# Reading a minibinder interface on a tropinone reductase homolog

An asparagine at the end of a beta strand is the landmark of this site, with helices and loops lying on either side. The target is tropinone reductase homolog At5g06060-like isoform X2 from Nicotiana, possibly a single domain of it, and the binder is a 67-residue miniprotein. Every structure and binding change here is computed by a model, and none is measured in a laboratory.

Target sequence: MEKASSAFDGKLNILINNVGTSITVEYTTEDYAHIFATNYESSFHLCQIAHPLLKASGAGIIVFNSSASSLVHVSGTSIYRPTKAAMNQLTRHLACEWAKDGIRVNGVVPWFINTPLVEHLVKDKTFLDGLMSRTPLKRPGEVEEVSSLVAYLCLPAASYITGQVIVVDGGFTICGFQFQRPEF

Starting binder: GPSGPILPANVVFIALRVTPAVRRMAEADARAMREPDYLVVSSREFEELVREGRLKPGVRIEIFQDQ

The binder's third strand pairs with the target strand running from Ile61 to that asparagine, Asn65. The binder's first helix reaches target Pro116 and the helix around Ser147, while its second helix and the following loop lie along target His45 to Ala56. Every swap is made in the binder, on the best design so far.

## Design 1: F46I and L55I

True or false: F46I in the second helix, with L55I in the following loop, would boost predicted affinity.

Prediction: False; computed affinity goes down. Binder Phe46 rests against target Ile49 and Ala50, whereas isoleucine only grazes target Leu46. Binder Ile55 still meets target Leu53, but the binder settles differently and its Ile61 loses target Ile62. The ring's lost reach is a plausible cause, though the swaps are not tested separately. Neither is kept.

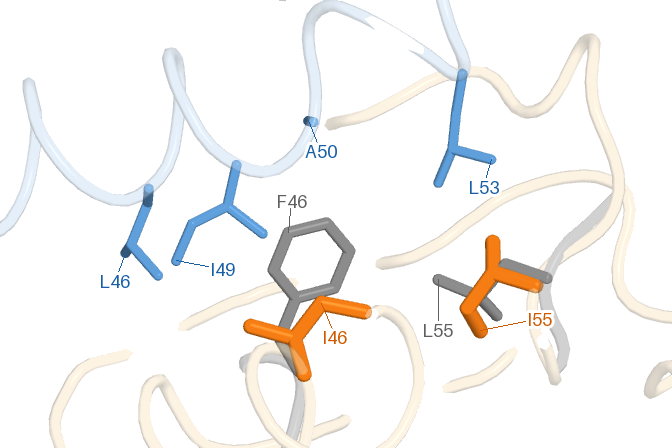
F46I and L55I near target Leu46, Ile49, Ala50 and Leu53, with old side chains gray, new ones orange and target residues blue. Here and below, any dashes link polar atoms that lie close in one sampled model; the text follows the consensus of the predictions, so the two can differ.

## Design 2: R24Y

Would one anticipate weaker predicted binding with R24Y, in the first helix, than with the best design so far?

Prediction: Yes, much weaker binding is anticipated. Binder Arg24 lies against target Pro116. With tyrosine there, the model cannot place the binder reliably, so no new contacts are available to explain the drop. The swap is set aside.

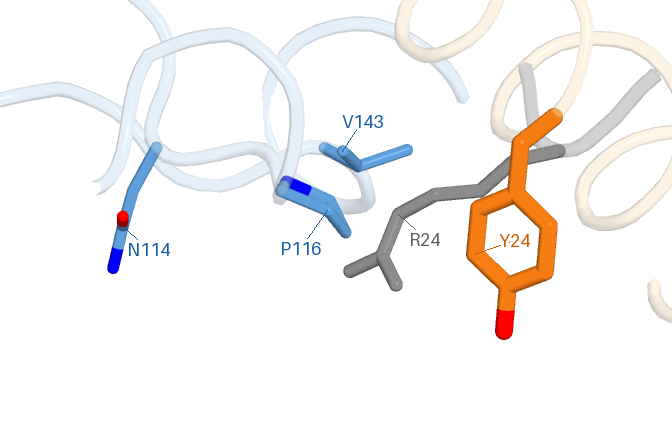
R24Y laid onto the earlier design's pose, with target Asn114, Pro116 and Val143.

## Design 3: M25N and F64Q

I need a binder predicted to be at least as good as the best design so far. Does M25N in the first helix, with F64Q in the third strand, clear that bar?

Prediction: No, it is expected to fall far short. Binder Met25 brushes target Asn65 and Ser147, and binder Phe64 leans on Asn65. With polar amides at both positions, no trustworthy complex emerges. Losing nonpolar bulk may hurt the interface or the binder's own fold, and either swap could be responsible. Both are dropped.

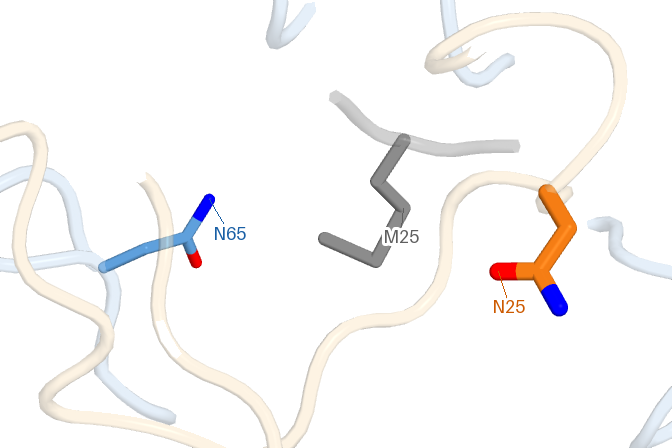
M25N laid onto the earlier design's pose, with target Asn65.

## Design 4: E62V

Is the variant with E62V, in the third strand, predicted to bind more tightly than the best design so far?

Prediction: Yes, it is modelled to bind more tightly. Binder Glu62 lies against target Val63 and Val150 and hydrogen-bonds to Asn65. Valine gives up that bond and only skims the target valines, while binder Gln65 gains a hydrogen bond to target Ser66. The benefit may come from removing a charge from nonpolar surroundings, and valine also suits strands. E62V is carried forward.

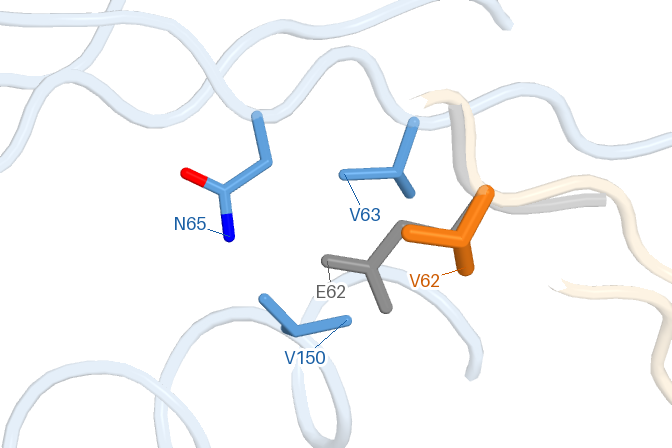
E62V with target Val63, Asn65 and Val150.

## Design 5: I14V

True or false: I14V, in the first strand, would raise computed affinity.

Prediction: False; predicted affinity falls sharply. Binder Ile14 and its replacement both just reach target Leu46. The binder moves, however, and its Ile61 loses target Ile62. The direct contacts do not explain so large an effect from one missing methyl group. Ile14 stays.

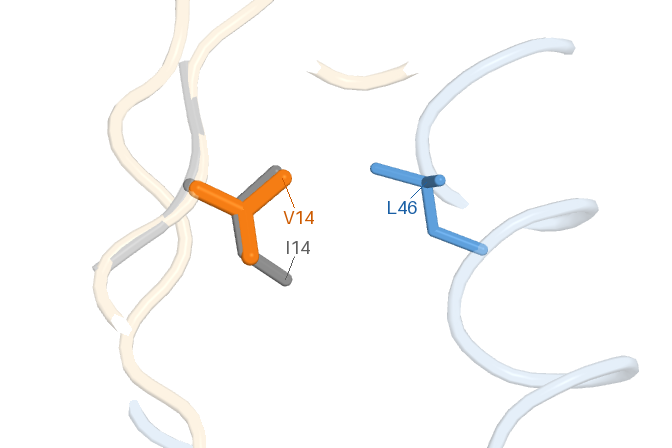
I14V beside target Leu46.

## Design 6: R24Y and S43A

Would one expect R24Y in the first helix, with S43A in the second, to bind less well than the best design so far?

Prediction: Yes, far poorer binding is expected. Beforehand, binder Arg24 meets target Pro116 and binder Ser43 meets target Leu46. Afterward, the binder's placement is too uncertain to read. R24Y alone has already given such a result, so this says little about alanine. Neither swap is retained.

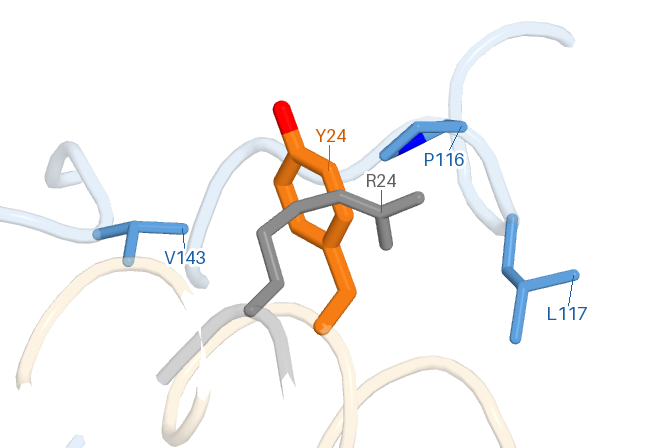
R24Y with target Pro116, Leu117 and Val143.

## Design 7: R24Y

I need to match the best design so far in predicted binding. Does R24Y alone, now alongside Val62, manage that?

Prediction: No, the computed binding is much weaker. The contact of binder Arg24 with target Pro116 again gives way to an unreliable model. Val62 is therefore not enough to accommodate the tyrosine, and Arg24 stays.

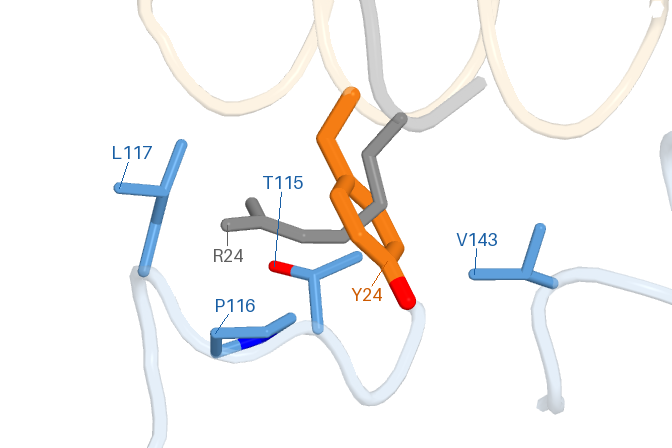
R24Y with target Thr115, Pro116, Leu117 and Val143.

## Design 8: L16E and R44E

Does L16E in a loop, with R44E in the second helix, give tighter modelled binding than the best design so far?

Prediction: Yes, tighter binding is predicted. Binder Leu16 only grazes target Thr38, and Glu16 has no lasting target contact. Binder position 44 has none before or after, so contacts do not explain the gain. The more negative surface may matter indirectly, but neither swap can be credited alone. Both are carried forward.

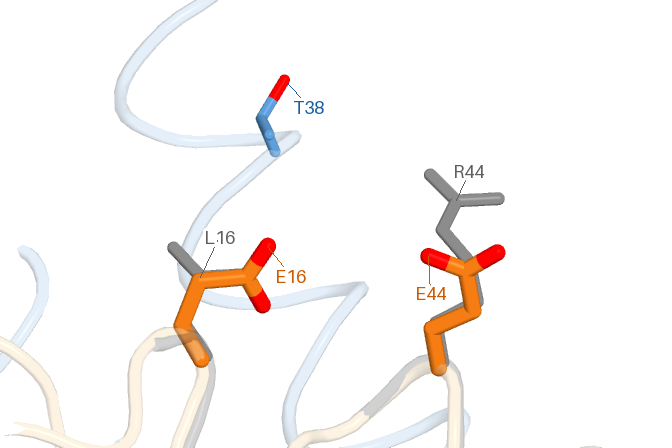
L16E and R44E, with target Thr38.

## Design 9: L55R

True or false: L55R, in the loop after the second helix, would strengthen predicted binding.

Prediction: False; expected affinity drops steeply. Binder Leu55 sits against target Leu53, a contact arginine does not hold. The binder repositions, its Ile61 losing target Ile62 and its Gln65 losing target Met87. A charged side chain seems a poor partner for this nonpolar patch. Leu55 stays.

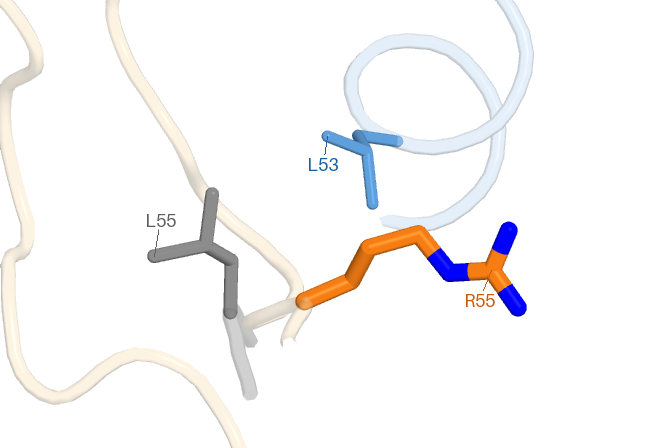
L55R beside target Leu53.

## Design 10: I61L

Would one anticipate that I61L, in the third strand, binds less well than the best design so far?

Prediction: No, comparable binding is anticipated. Like isoleucine, binder Leu61 nestles against target Leu54 and Ile62 and forms backbone hydrogen bonds with target Ile61 and Val63. A nonpolar side chain of equal size apparently serves equally well. With no gain, the swap is not adopted.

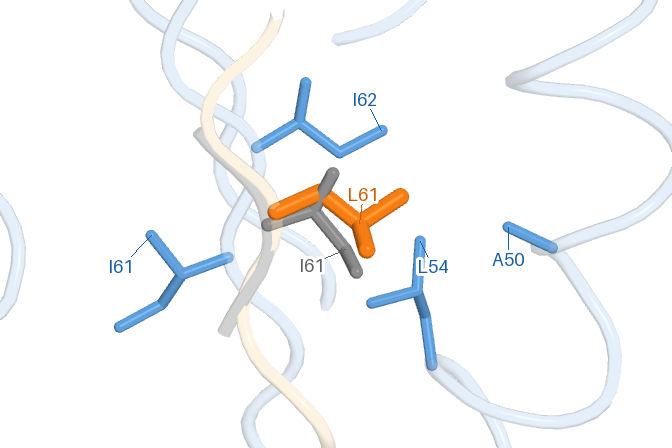
I61L with target Ala50, Leu54, Ile61 and Ile62.

## Design 11: L55K and V62I

I need predicted binding no worse than that of the best design so far. Do L55K in the loop and V62I in the third strand deliver it?

Prediction: No, the model puts this design far below the bar. Binder Lys55 keeps only a glancing contact with target Leu53. Binder Ile62 skims target Val63 and Cys154 instead of Val63 and Val150. The binder also slips, parting its Ile61 from target Ile62. The resemblance to L55R points toward the charge at position 55, though V62I may contribute. Both are discarded.

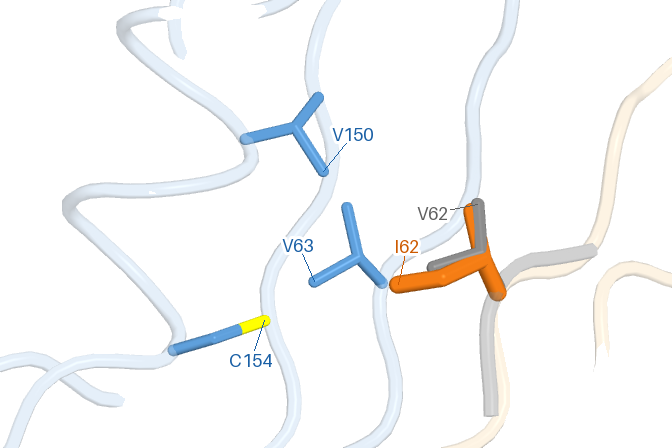
V62I with target Val63, Val150 and Cys154.

## Design 12: K56F and I61V

Are K56F in the same loop and I61V in the third strand predicted to tighten binding relative to the best design so far?

Prediction: No; modelled binding is much weaker. Binder position 56 merely brushes target Leu53, whether lysine or phenylalanine. Binder Val61 keeps the backbone pairing but loses the side-chain contacts with target Leu54 and Ile62. Valine may be too short, although K56F cannot be ruled out. Neither is kept.

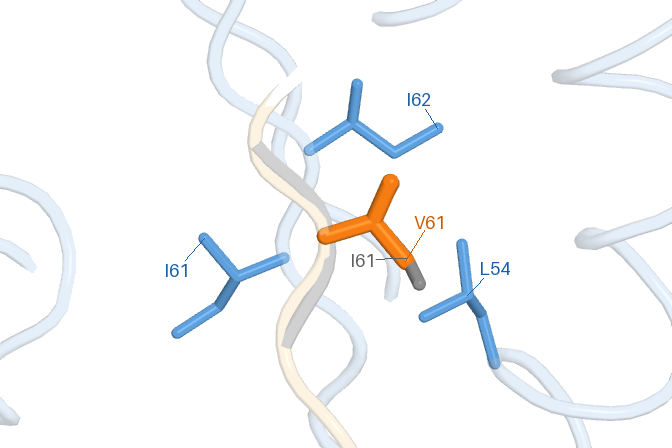
I61V with target Leu54, Ile61 and Ile62.

## Design 13: I14V

True or false: I14V, now in a binder carrying Glu16 and Glu44, would boost predicted affinity.

Prediction: False; computed affinity stays about level. Binder Val14 still grazes target Leu46, which binder Phe46 now also contacts. Binder Ile61 loses target Ile62 as in design 5, so that loss alone need not be costly. The effect of I14V seems to depend on the surrounding sequence. Ile14 is retained.

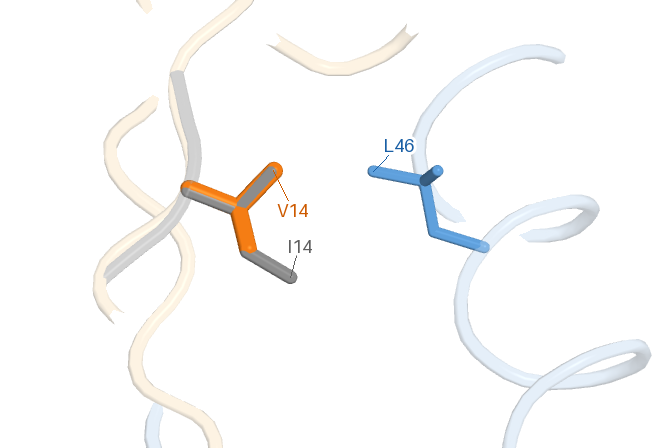
I14V next to target Leu46.

## Design 14: R24Y, D37N and D66S

Would one anticipate R24Y in the first helix, D37N in the second strand and D66S in the tail to bind less well than the best design so far?

Prediction: No; one would anticipate better binding. Where binder Arg24 meets only target Pro116, Tyr24 spreads across Thr115, Pro116 and Val143, and binder Pro20 gains target Leu117. Binder position 37 has no stable target contact either way, and Ser66 preserves the backbone hydrogen bond to target Lys84.

A ring suits this largely nonpolar patch, yet R24Y fares badly in designs 2, 6 and 7. Its companion swaps or the inherited Glu16 and Glu44 may make the difference, so tyrosine cannot take sole credit. All three swaps are carried forward.

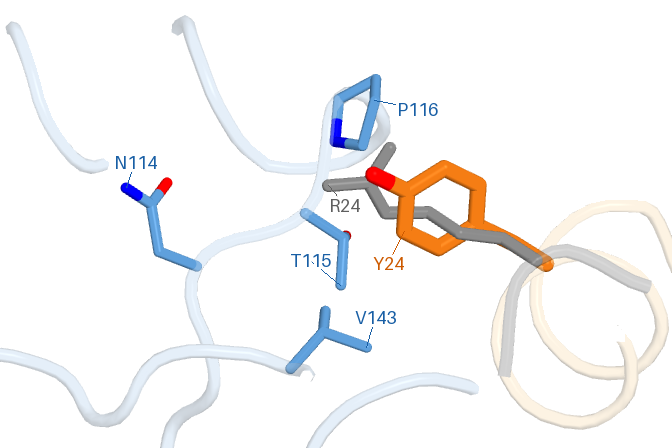
R24Y with target Asn114, Thr115, Pro116 and Val143.

## Design 15: E47K

I need a binder expected to do at least as well as the best design so far. Does E47K, in the second helix, qualify?

Prediction: Yes, it roughly matches in predicted binding. Binder Glu47 lies along target His45 and Ile49. Lysine keeps both and adds Leu46, while binder Pro20 loses target Leu117. The side chain's carbon stem probably matters more than the sign of its charge. Glu47 stays.

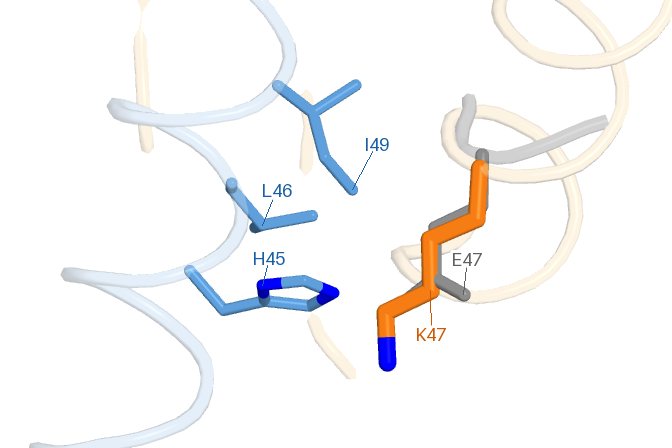
E47K with target His45, Leu46 and Ile49.

## Design 16: I61V, V62E and F64Y

Do I61V, V62E and F64Y, all in the third strand, give tighter computed binding than the best design so far?

Prediction: No; binding is predicted to be far weaker. Binder Val61 keeps its backbone bonds but again loses target Leu54 and Ile62. Binder Glu62 regains closer contact with target Val63 and Val150 and the hydrogen bond to Asn65, while Tyr64 meets Asn65 as phenylalanine does. Designs 4 and 12 make the first two swaps the likelier causes, but their shares are unknown. None is kept.

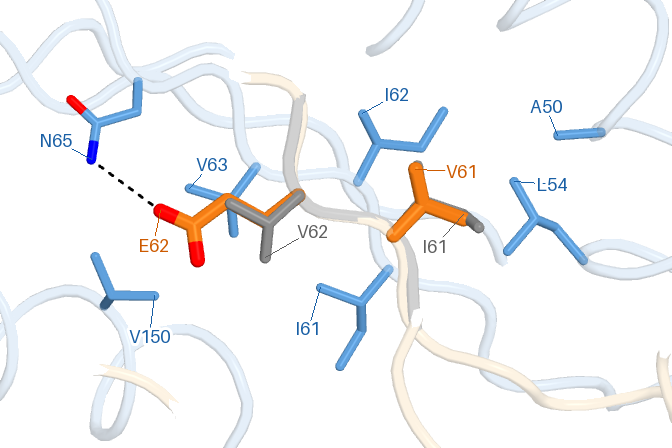
I61V and V62E with target Ala50, Leu54, Ile61, Ile62, Val63, Asn65 and Val150.

## Design 17: S66E

True or false: S66E, in the binder's tail, would increase modelled affinity.

Prediction: False; predicted affinity is essentially unchanged. Binder Ser66 and Glu66 both form a backbone hydrogen bond with target Lys84, which may explain why the side chain matters little. Ser66 stays.

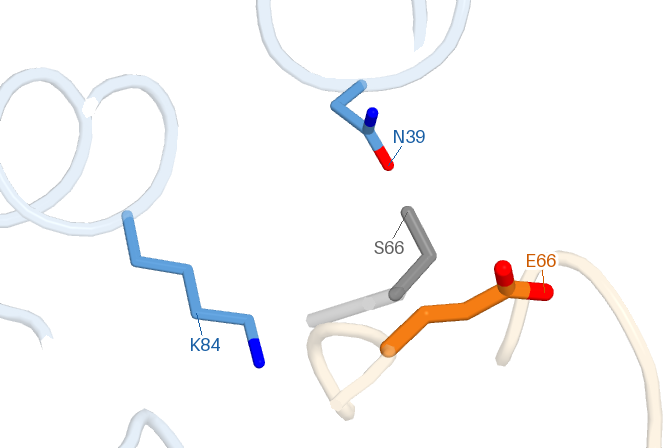
S66E with target Asn39 and Lys84.

## The best design overall

Design 14 is the best, carrying L16E, R24Y, D37N, R44E, E62V and D66S. Its interface is modelled with confidence, and it is predicted to bind far better than the starting binder.

Final binder: GPSGPILPANVVFIAERVTPAVRYMAEADARAMREPNYLVVSSEEFEELVREGRLKPGVRIVIFQSQ

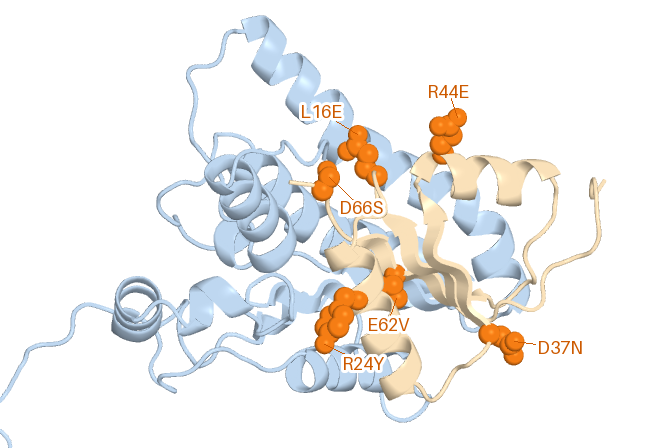
The whole final complex, with the target pale blue, the binder pale orange and side chains that differ from the start as orange spheres.

## What this target wants from a binder

The predictions favor backbone pairing of binder positions 61, 63 and 65 with target Ile61, Val63 and Asn65. Along that strand they favor isoleucine or leucine at binder position 61, reaching target Leu54 and Ile62, and valine over glutamate at 62. Binder Phe64 rests on target Asn65, and its replacements appear only in poorly performing combinations.

On one flank, the models favor keeping binder Leu55 against target Leu53 and, less certainly, Phe46 against Ile49 and Ala50. On the other, binder Tyr24 covers target Thr115, Pro116 and Val143, but is favored only in the company of the other retained swaps. Binder Met25, Asp29, Ala32 and Met33 line the target helix from Val143 to Ala151, with Asp29 hydrogen-bonding to Ser147, though none is varied alone.

Binder position 47 tolerates glutamate or lysine, and position 66 serine or glutamate. Glutamates at 16 and 44 are favored as a pair despite making no lasting contact. The predictions argue against a positive charge at 55 and, more tentatively, against shortening 61 to valine or making both 25 and 64 polar. Valine at 14 offers no predicted gain and can be costly.